The starting design is an 85-residue helical minibinder set against a YolD-like family protein from Bacillaceae. Its third helix lies across the target's strands, with the loop after its first helix on one flank and its fourth helix on the other.

Target sequence: MDLKDRGMKKWHGFFMPEHVSSLKEMRHNDEKVKKPVLDENQLQEIDETLHVAIEINSPIIITLWIDGFFNKKEGFLHHIHNLDRYVRIVDNLGNASKIDFENIIKVEIAD

Starting binder sequence: SLRALMERLAEREGNPRMRRLVLAYFRELERAYGEELEELGIEDEEDAQIFYDLVFVFVRQGKPVSAFAELRRRFLAKRAARRAQ

Predicted starting complex, target first:
């Protein structure tokens, strides 16, 4: 075990051996990332990209944060539901995803 | 009826051009495969949504209505998967 690469753990961080064996098959809580806080420019960019995508019928790639992890979904934007605050996308296999606005980190037009 | 369900779902489509294309595609399916469509027995909104989403994809991919056998096969698989939940 390399103590230099774990400077913050060099004295005690690795005393934690009990979690080593039990963590191989589970998502690790200390690997979770706090939910990003988007600034006004980021929120405006998301809104603009969603409206452009629906206007031109372009597929999009949505970057999500859910329960500490980032994920990506690609699909065609079917509907932006402002009242219930979600978007609905459909991928090339016909799989639909309902994506809540609060989980959206980034939206890109796919090529 | 399936037609009424498709029209209702198309009203939710965010792009007016896609709404028209989906409905036009469905009308062509009715003309070419009307009996086969009736045999699918699509009677509720959940099943109709599955069908609508596949039509949407086929329209986006430019597939002709003669690809109905594939559309039907994928619809039946997705409906069966949903009902097994």
């Amino acid at each position: 075990m390399d103590l230099k690469d774990r400077g913050m753990k060099k004295w005690h961080g690795f005393f934690m051996p009990e979690h080593v064996s039990s963590l191989k098959e589970m998502r690790h809580n200390d690997e979770k990332v706090k939910k990003p806080v988007l600034d006004e420019n980021q929120l405006q960019e998301i809104d603009e990209t969603l409206h452009v995508a629906i206007e031109i019928n372009s597929p999009i790639i949505i970057t999500l944060w859910i329960d500490g992890f980032f994920n990506k979904k690609e699909g065609f934007l079917h509907h932006i539901h402002n009242l219930d605050r979600y978007v609905r996308i459909v991928d090339n296999l016909g799989n639909a995803s309902k994506i809540d606005f609060e989980n959206i980190i980034k939206v890109e037009i796919a090529d | 009826s399936l037609r009424a369900l498709m029209e209702r779902l198309a009203e939710r489509e965010g792009n007016p051009r896609m709404r028209r294309l989906v409905l036009a595609y469905f009308r062509e399916l009715e003309r070419a495969y009307g009996e086969e469509l009736e045999e699918l027995g699509i009677e509720d909104e959940e099943d109709a949504q599955i069908f609508y989403d596949l039509v949407f994809v086929f329209v986006r991919q430019g597939k002709p209505v003669s690809a109905f056998a594939e559309l039907r096969r994928r619809f039946l698989a997705k409906r069966a998967a949903r009902r097994a939940q």

On the binder's helix 3, Asp53 forms a salt bridge with target Arg88 and rests against Val90, while Gln49 also leans on Arg88. Binder Tyr52 and Phe56 meet target His78, and Phe56 reaches Phe76 as well. Further along, binder Val57 touches target Asn92, and Arg60 lies against target Phe76 and Asn57, hydrogen-bonding to the latter's backbone.

On one flank, binder Arg12, Glu13 and Gly14 hydrogen-bond with the target's His78–His79 segment. Binder Asn15 bonds to target Asn57 and the backbone of Ile54 and Glu55, and Met18 sits against that same asparagine. On the other flank, binder Arg74 and Lys78 engage the target's turn from Asn92 to Asn95.

All structures and binding effects described here are computed estimates that await experimental confirmation.

The first candidate, N15S+R74Q, is predicted to be neutral as far as binding goes. Serine in the binder's loop gives up the hydrogen bonds of Asn15 and only grazes target Ile54 and Asn57. On helix 4, Gln74 loses the arginine's bonds to the backbone of target Asn92 and Leu93. Neither set of bonds seems indispensable here. The starting design remains the current lead.

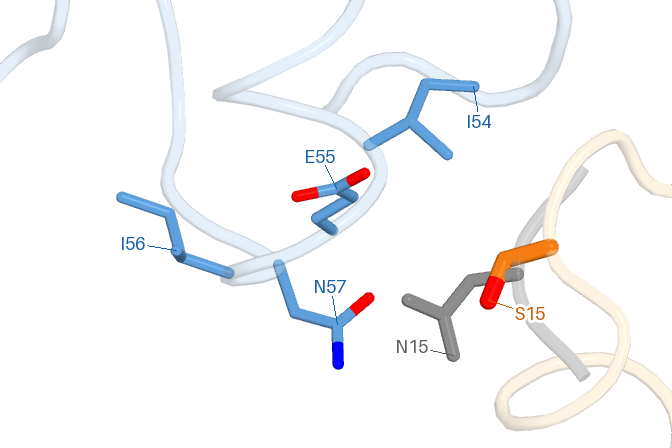
N15S beside target Ile54, Glu55 and Asn57, with the old side chain gray, the new one orange and target residues blue. Throughout, dashed lines are the polar contacts of just the one model drawn; the discussion ignores those that don't recur across predictions.

For R60N, the computed verdict is improved binding. The shorter side chain on helix 3 still lies against target Phe76, and a hydrogen bond to target Asn57 replaces the arginine's bond to that residue's backbone. A compact amide plausibly serves this spot with less flexibility to surrender than a long, charged chain. This candidate becomes the current lead.

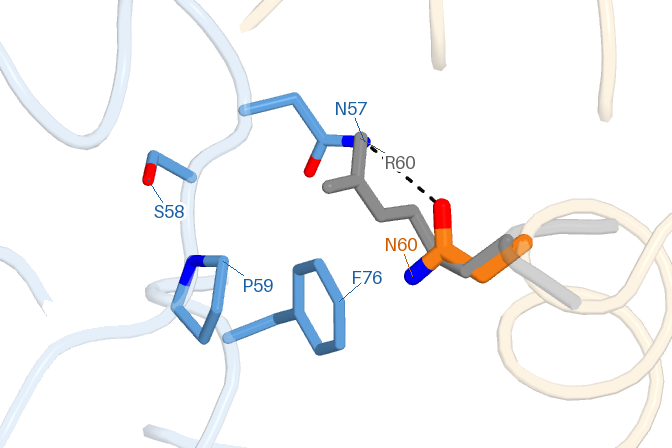
R60N with target Asn57, Ser58, Pro59 and Phe76.

According to the prediction, D53Y+K78S makes the binder far worse at holding the target. In the current lead, Asp53 pairs with target Arg88, and Lys78 on helix 4 bonds to target Asn95 and the backbone of Leu93. The candidate cannot be placed reliably, so its contacts are unknown. Loss of the salt bridge is a reasonable suspect, although the two swaps are not separated.

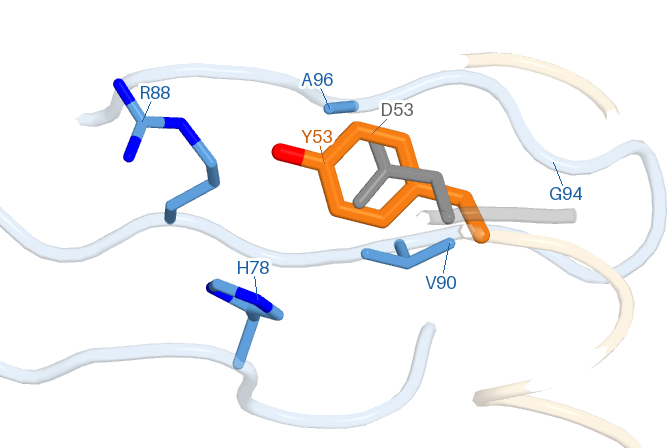
D53Y among target His78, Arg88, Val90 and Ala96.

Taken as a pair, R12H+G14H appears to disfavor binding in the model. His12, at the end of binder helix 1, settles against target His79 and makes a backbone hydrogen bond. His14 contacts target Ile54, His79 and Ile80, but the backbone-to-backbone bond between Gly14 and target His78 disappears. Glycine may allow a close approach that added side-chain contacts cannot replace.

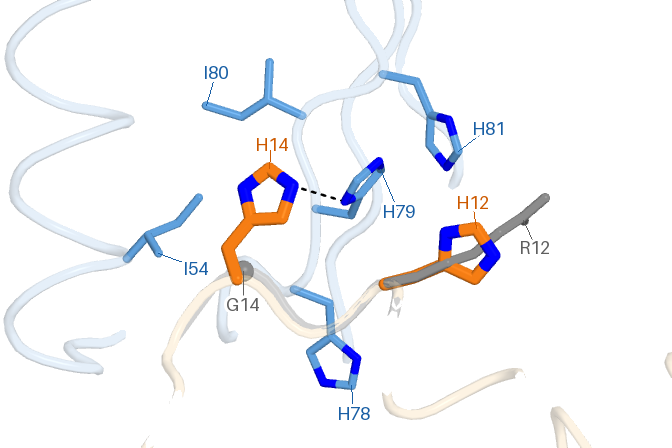
G14H and R12H near target Ile54, His78, His79 and Ile80.

The M18Y variant is expected to bind less avidly than the current lead. On binder helix 2, tyrosine rests against target Asn57 just as methionine does. The contacts therefore do not explain why a rigid ring fares worse than a flexible chain.

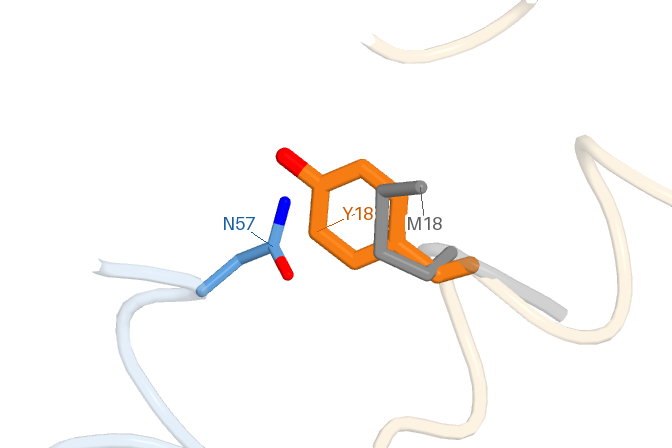
M18Y next to target Asn57.

As far as predicted binding goes, D53P is severely detrimental. No dependable bound arrangement emerges. Proline removes the carboxylate that pairs with target Arg88 and, lacking a backbone amide hydrogen, tends to disrupt a helix. Either effect could matter in the middle of the binder's main contact surface.

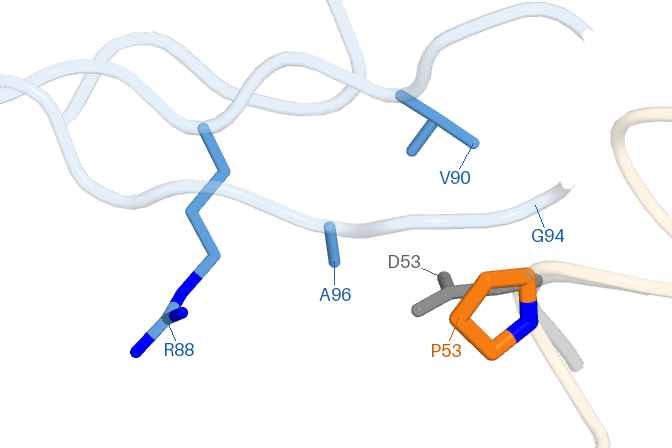
D53P with target Arg88, Val90, Gly94 and Ala96.

The modelled verdict on Q49E+F51L+K78L is greatly improved binding. Glu49 keeps the glutamine's contact with target Arg88 and adds a salt bridge, so acids one helical turn apart now share that arginine. Binder position 51 has no stable target contact before or after. Leu78 gives up the lysine's hydrogen bonds but stays against target Gly94. Elsewhere, binder Asp53 gains a hydrogen bond to target His78, and Asn15 closes against target Ile54. The new charge pair is an attractive explanation, though this candidate does not isolate it. All three swaps enter the current lead.

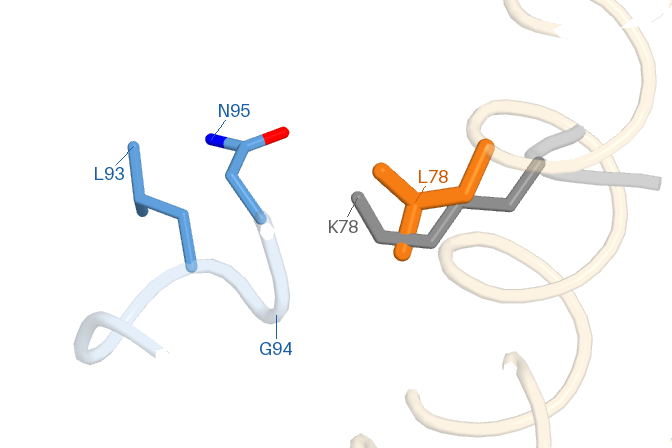
K78L beside target Leu93, Gly94 and Asn95.

By the prediction, E49H+L54V leaves the binder worse at holding the target. His49 still touches target Arg88, but offers a hydrogen bond in place of the salt bridge. Val54, also on helix 3, loses the leucine's faint contact with target Leu93 and Gly94. Binder Asp53 lets go of target His78, and Phe56 of Val90, although helix 4 gains contacts. The result is consistent with a preference for negative charge at binder position 49.

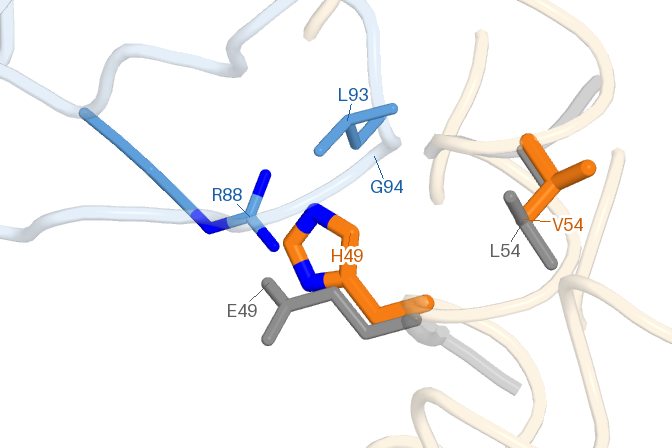
E49H and L54V with target Arg88, Leu93 and Gly94.

Taken together, E13S+D53E+V57R is computed to disfavor binding strongly. The original residues contact target His78, Arg88, Val90 and Asn92, whereas the candidate's placement is too uncertain to read. Glu53 preserves the charge, so the aspartate's shorter reach may matter, but a bulky arginine facing target Asn92 or the shortened loop side chain could also be responsible.

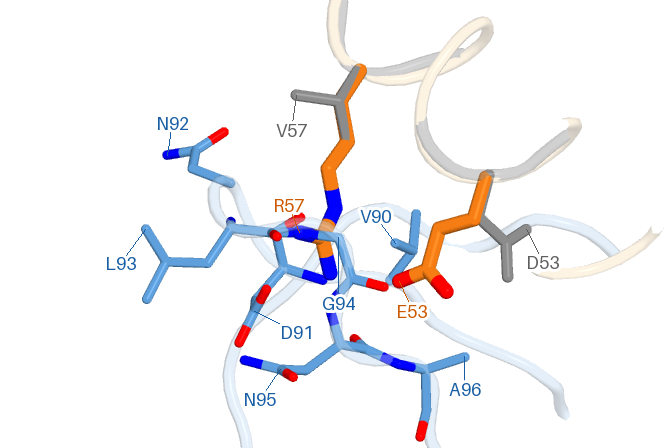
D53E and V57R, with the variant laid onto the earlier design's pose, beside target Val90 through Ala96.

The E13Q+V55I variant is predicted to bind more avidly than the current lead. In the binder's loop, Gln13 loses the glutamate's hydrogen bond to target His78 and merely brushes Leu77, His78 and His79. Position 55 on helix 3 has no lasting target contact with either side chain. The binder also loses Asp53's bond to target His78 and Asn15's packing against Ile54, so the contacts do not account for the gain. Both swaps are carried forward.

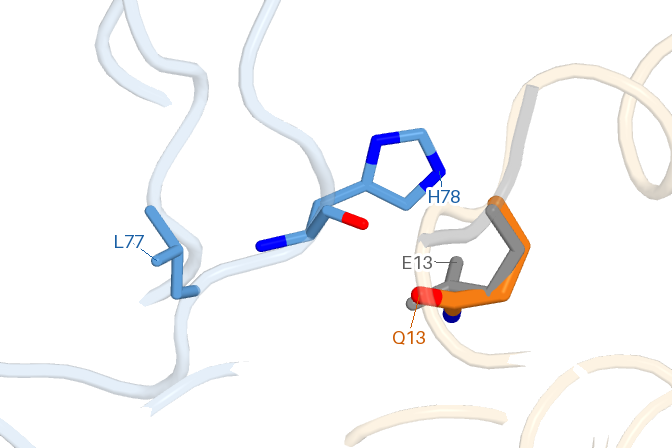
E13Q near target Leu77 and His78.

Where binding is concerned, F56T+Q61K is predicted to be highly detrimental. Binder Phe56 spans target Phe76, His78 and Val90, whereas threonine scarcely reaches Val90. Further along helix 3, Lys61 makes firmer contact with target Asn92 than the glutamine does. The likeliest reading is that this peripheral gain cannot offset removing an aromatic ring from the center of the interface.

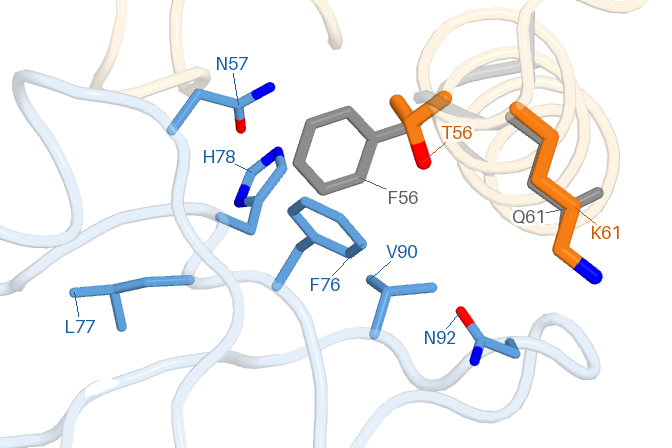
F56T and Q61K with target Phe76, His78, Val90 and Asn92.

For M18L+D53H+F56V, the computed verdict is much worsened binding. The swaps replace the binder's methionine at target Asn57, its aspartate at Arg88 and its ring over Phe76, His78 and Val90, and the model finds no trustworthy placement. Losing both charge and aromatic surface from helix 3 could explain this, but no single swap can be blamed.

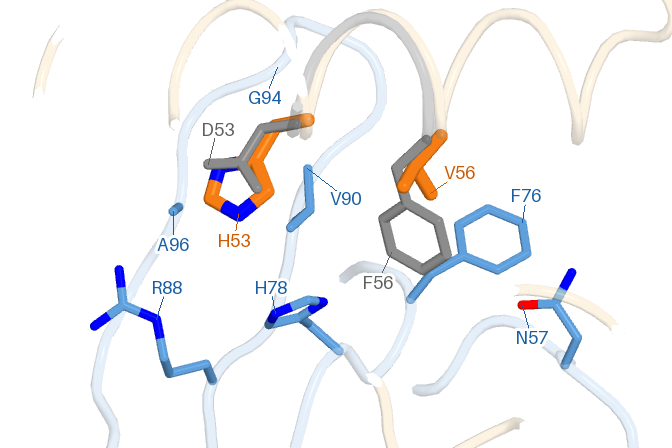
D53H and F56V among target Phe76, His78, Arg88 and Val90.

The prediction has N15H+E49Q making the binder much worse at holding the target. His15 presses against target Ile54 and Glu55 but keeps a backbone hydrogen bond only with Glu55. Gln49 stays against target Arg88 without the salt bridge, and binder Val57 picks up target Val90. A bulkier loop residue and a missing charge pair may both contribute.

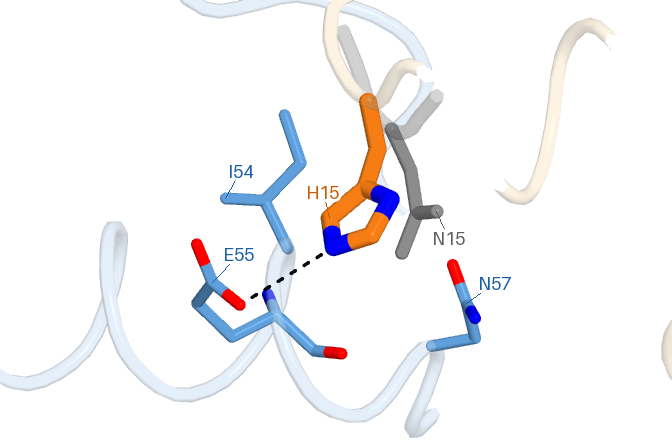
N15H beside target Ile54, Glu55 and Asn57.

In combination, L54S+V57H appears to disfavor modelled binding heavily. Ser54 loses the leucine's light touch on the target's turn, while His57 spreads over target Asn92, Leu93 and Gly94, where valine meets only Asn92. Binder Arg74 trades its backbone bond at target Asn92 for one at Leu93, Leu78 leaves Gly94, and Asp53 leaves Val90. The larger ring may be displacing its neighbors from the target.

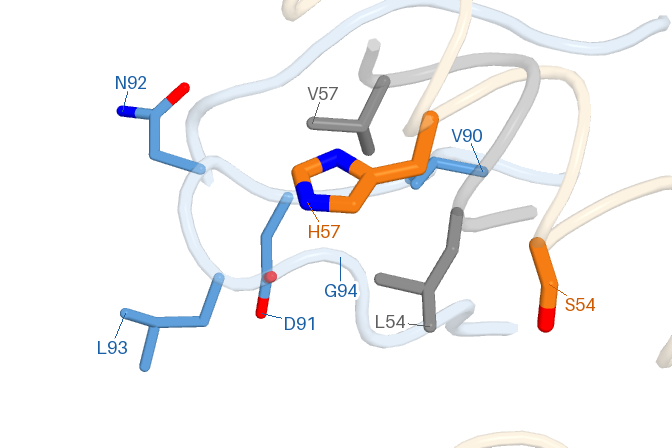
V57H and L54S facing target Val90 through Gly94.

The E35D+F56Y variant is expected to bind less avidly than the current lead. Position 35 on binder helix 2 makes no consistent target contact with either acid. Tyr56 retains target Phe76 and His78 and hydrogen-bonds to Asn57, but no longer meets Val90. The binder's loop gains contacts, while Arg74 loses its bond to target Asn92. The hydroxyl may pull the ring from its preferred seat, though an indirect effect of E35D cannot be excluded.

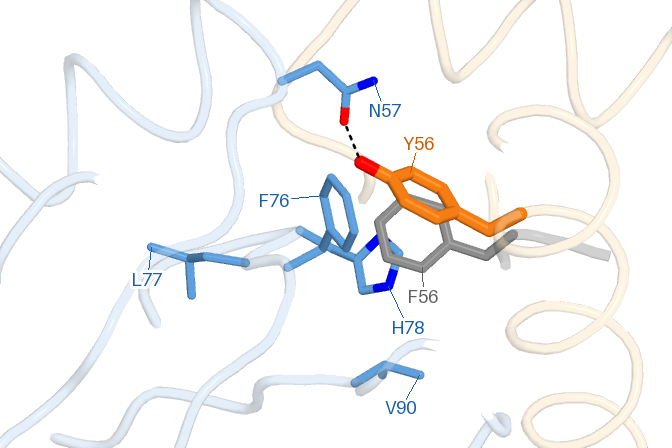
F56Y with target Asn57, Phe76, His78 and Val90.

As far as computed binding goes, Q13S+D53W is strongly detrimental. Ser13 contacts target His78 more closely than the glutamine does, and Trp53 covers target His78, Arg88, Val90 and Ala96. However, the aspartate's salt bridge is gone, and binder Glu49 loses Arg88 as well. Broad packing seems a poor substitute for pairing that arginine's charge.

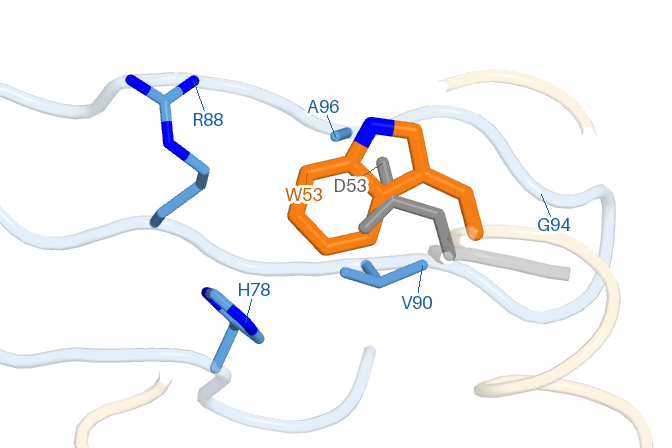
D53W among target His78, Arg88, Val90 and Ala96.

The predicted verdict on N15K is sharply worsened binding. Lysine lies against target Ile54 without the asparagine's bonds to the backbone of Ile54 and Glu55. Binder Gly14 also loses its bond to target His78, and Asn60 its bond to Asn57. Since serine is tolerated in the starting design without the Asn15 bonds, lysine's length or charge is a likelier cause than their loss alone.

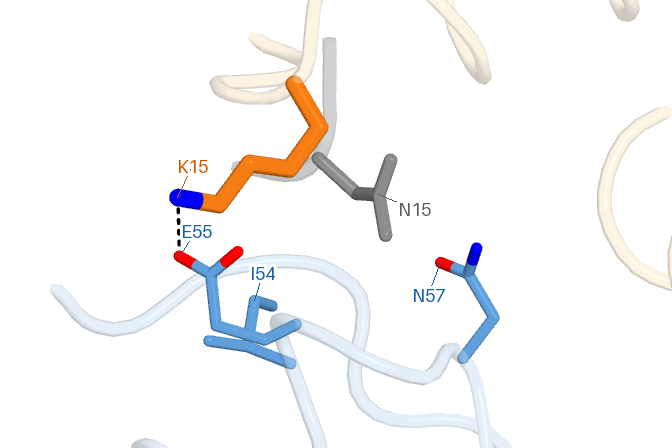
N15K near target Ile54, Glu55 and Asn57.

According to the prediction, L78H makes the binder no better or worse at holding the target. The histidine on helix 4 keeps the leucine's contact with target Gly94, reaches Asn95 and hydrogen-bonds to the backbone of Leu93. Such polar contacts may only repay the cost of displacing water. The current lead keeps Leu78.

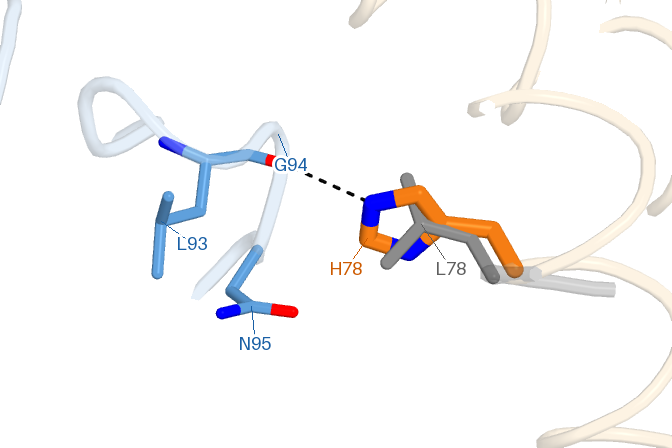
L78H beside target Leu93, Gly94 and Asn95.

Taken as a set, R12E+G14V+L54H appears to disfavor binding greatly in the model. Glu12 gains packing and a backbone bond at target His79, while His54, like leucine, only skims target Leu93 and Gly94. Val14 keeps the backbone bond to target His78 and touches Ile54 and Leu77 through Ile80. Yet binder Asn15 loses its bond to target Glu55, Phe56 its contact with His78, and Arg74 its bond to Asn92. A side chain at position 14 may shift the binder's seating, though the swaps are not tested apart.

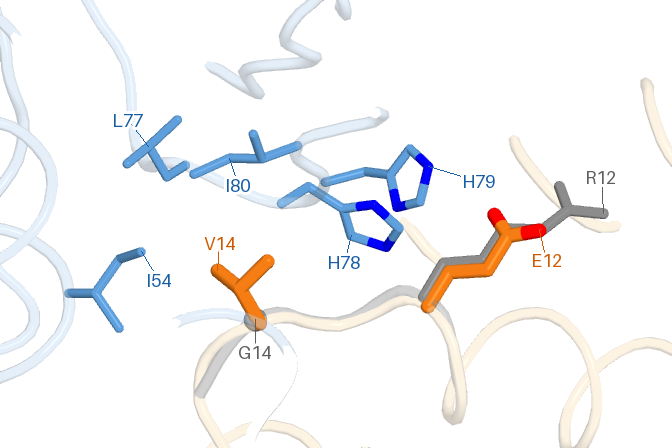
G14V and R12E, with the old binder laid onto the new pose, near target Ile54 and Leu77 through Ile80.

The best design overall carries E13Q+Q49E+F51L+V55I+R60N+K78L. It is predicted to bind far better than the starting design, with a confidently modelled interface.

Final binder sequence: SLRALMERLAERQGNPRMRRLVLAYFRELERAYGEELEELGIEDEEDAEILYDLIFVFVNQGKPVSAFAELRRRFLALRAARRAQ

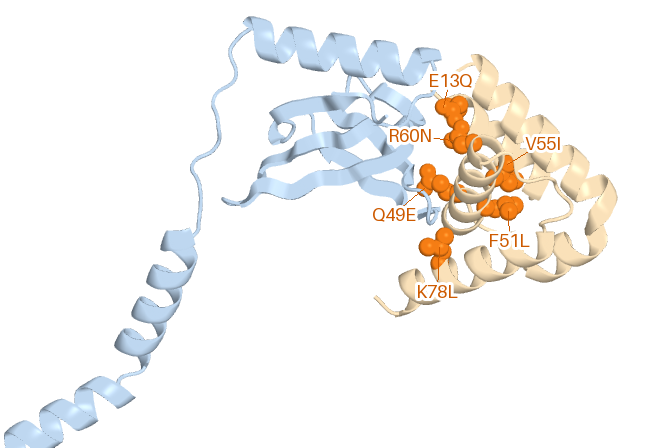
The final complex, with the target pale blue, the binder pale orange and side chains that differ from the start as orange spheres.

The predictions favor a binder whose helix 3 offers negative charge to target Arg88 and an aromatic ring to the patch formed by Phe76, His78 and Val90. Binder Glu49 and Asp53 supply the charge and Phe56 the ring, supported by Tyr52 at target His78, a compact Val57 at Asn92, and the short amide of Asn60 at Asn57. Every candidate that replaces Asp53 or Phe56 fares worse, even with glutamate or tyrosine, although most carry other swaps too.

On the binder's flanks, the predictions favor glycine at 14, a small polar residue at 15 and methionine over tyrosine at 18, while position 78 accepts leucine or histidine. Gln13, Leu51 and Ile55 belong to favorable combinations, but their separate roles are unresolved. The changes to avoid are removing the acids facing target Arg88, putting proline at binder position 53, shrinking Phe56, and adding bulk at 14, 15 or 57, where new local contacts repeatedly come with the loss of existing ones.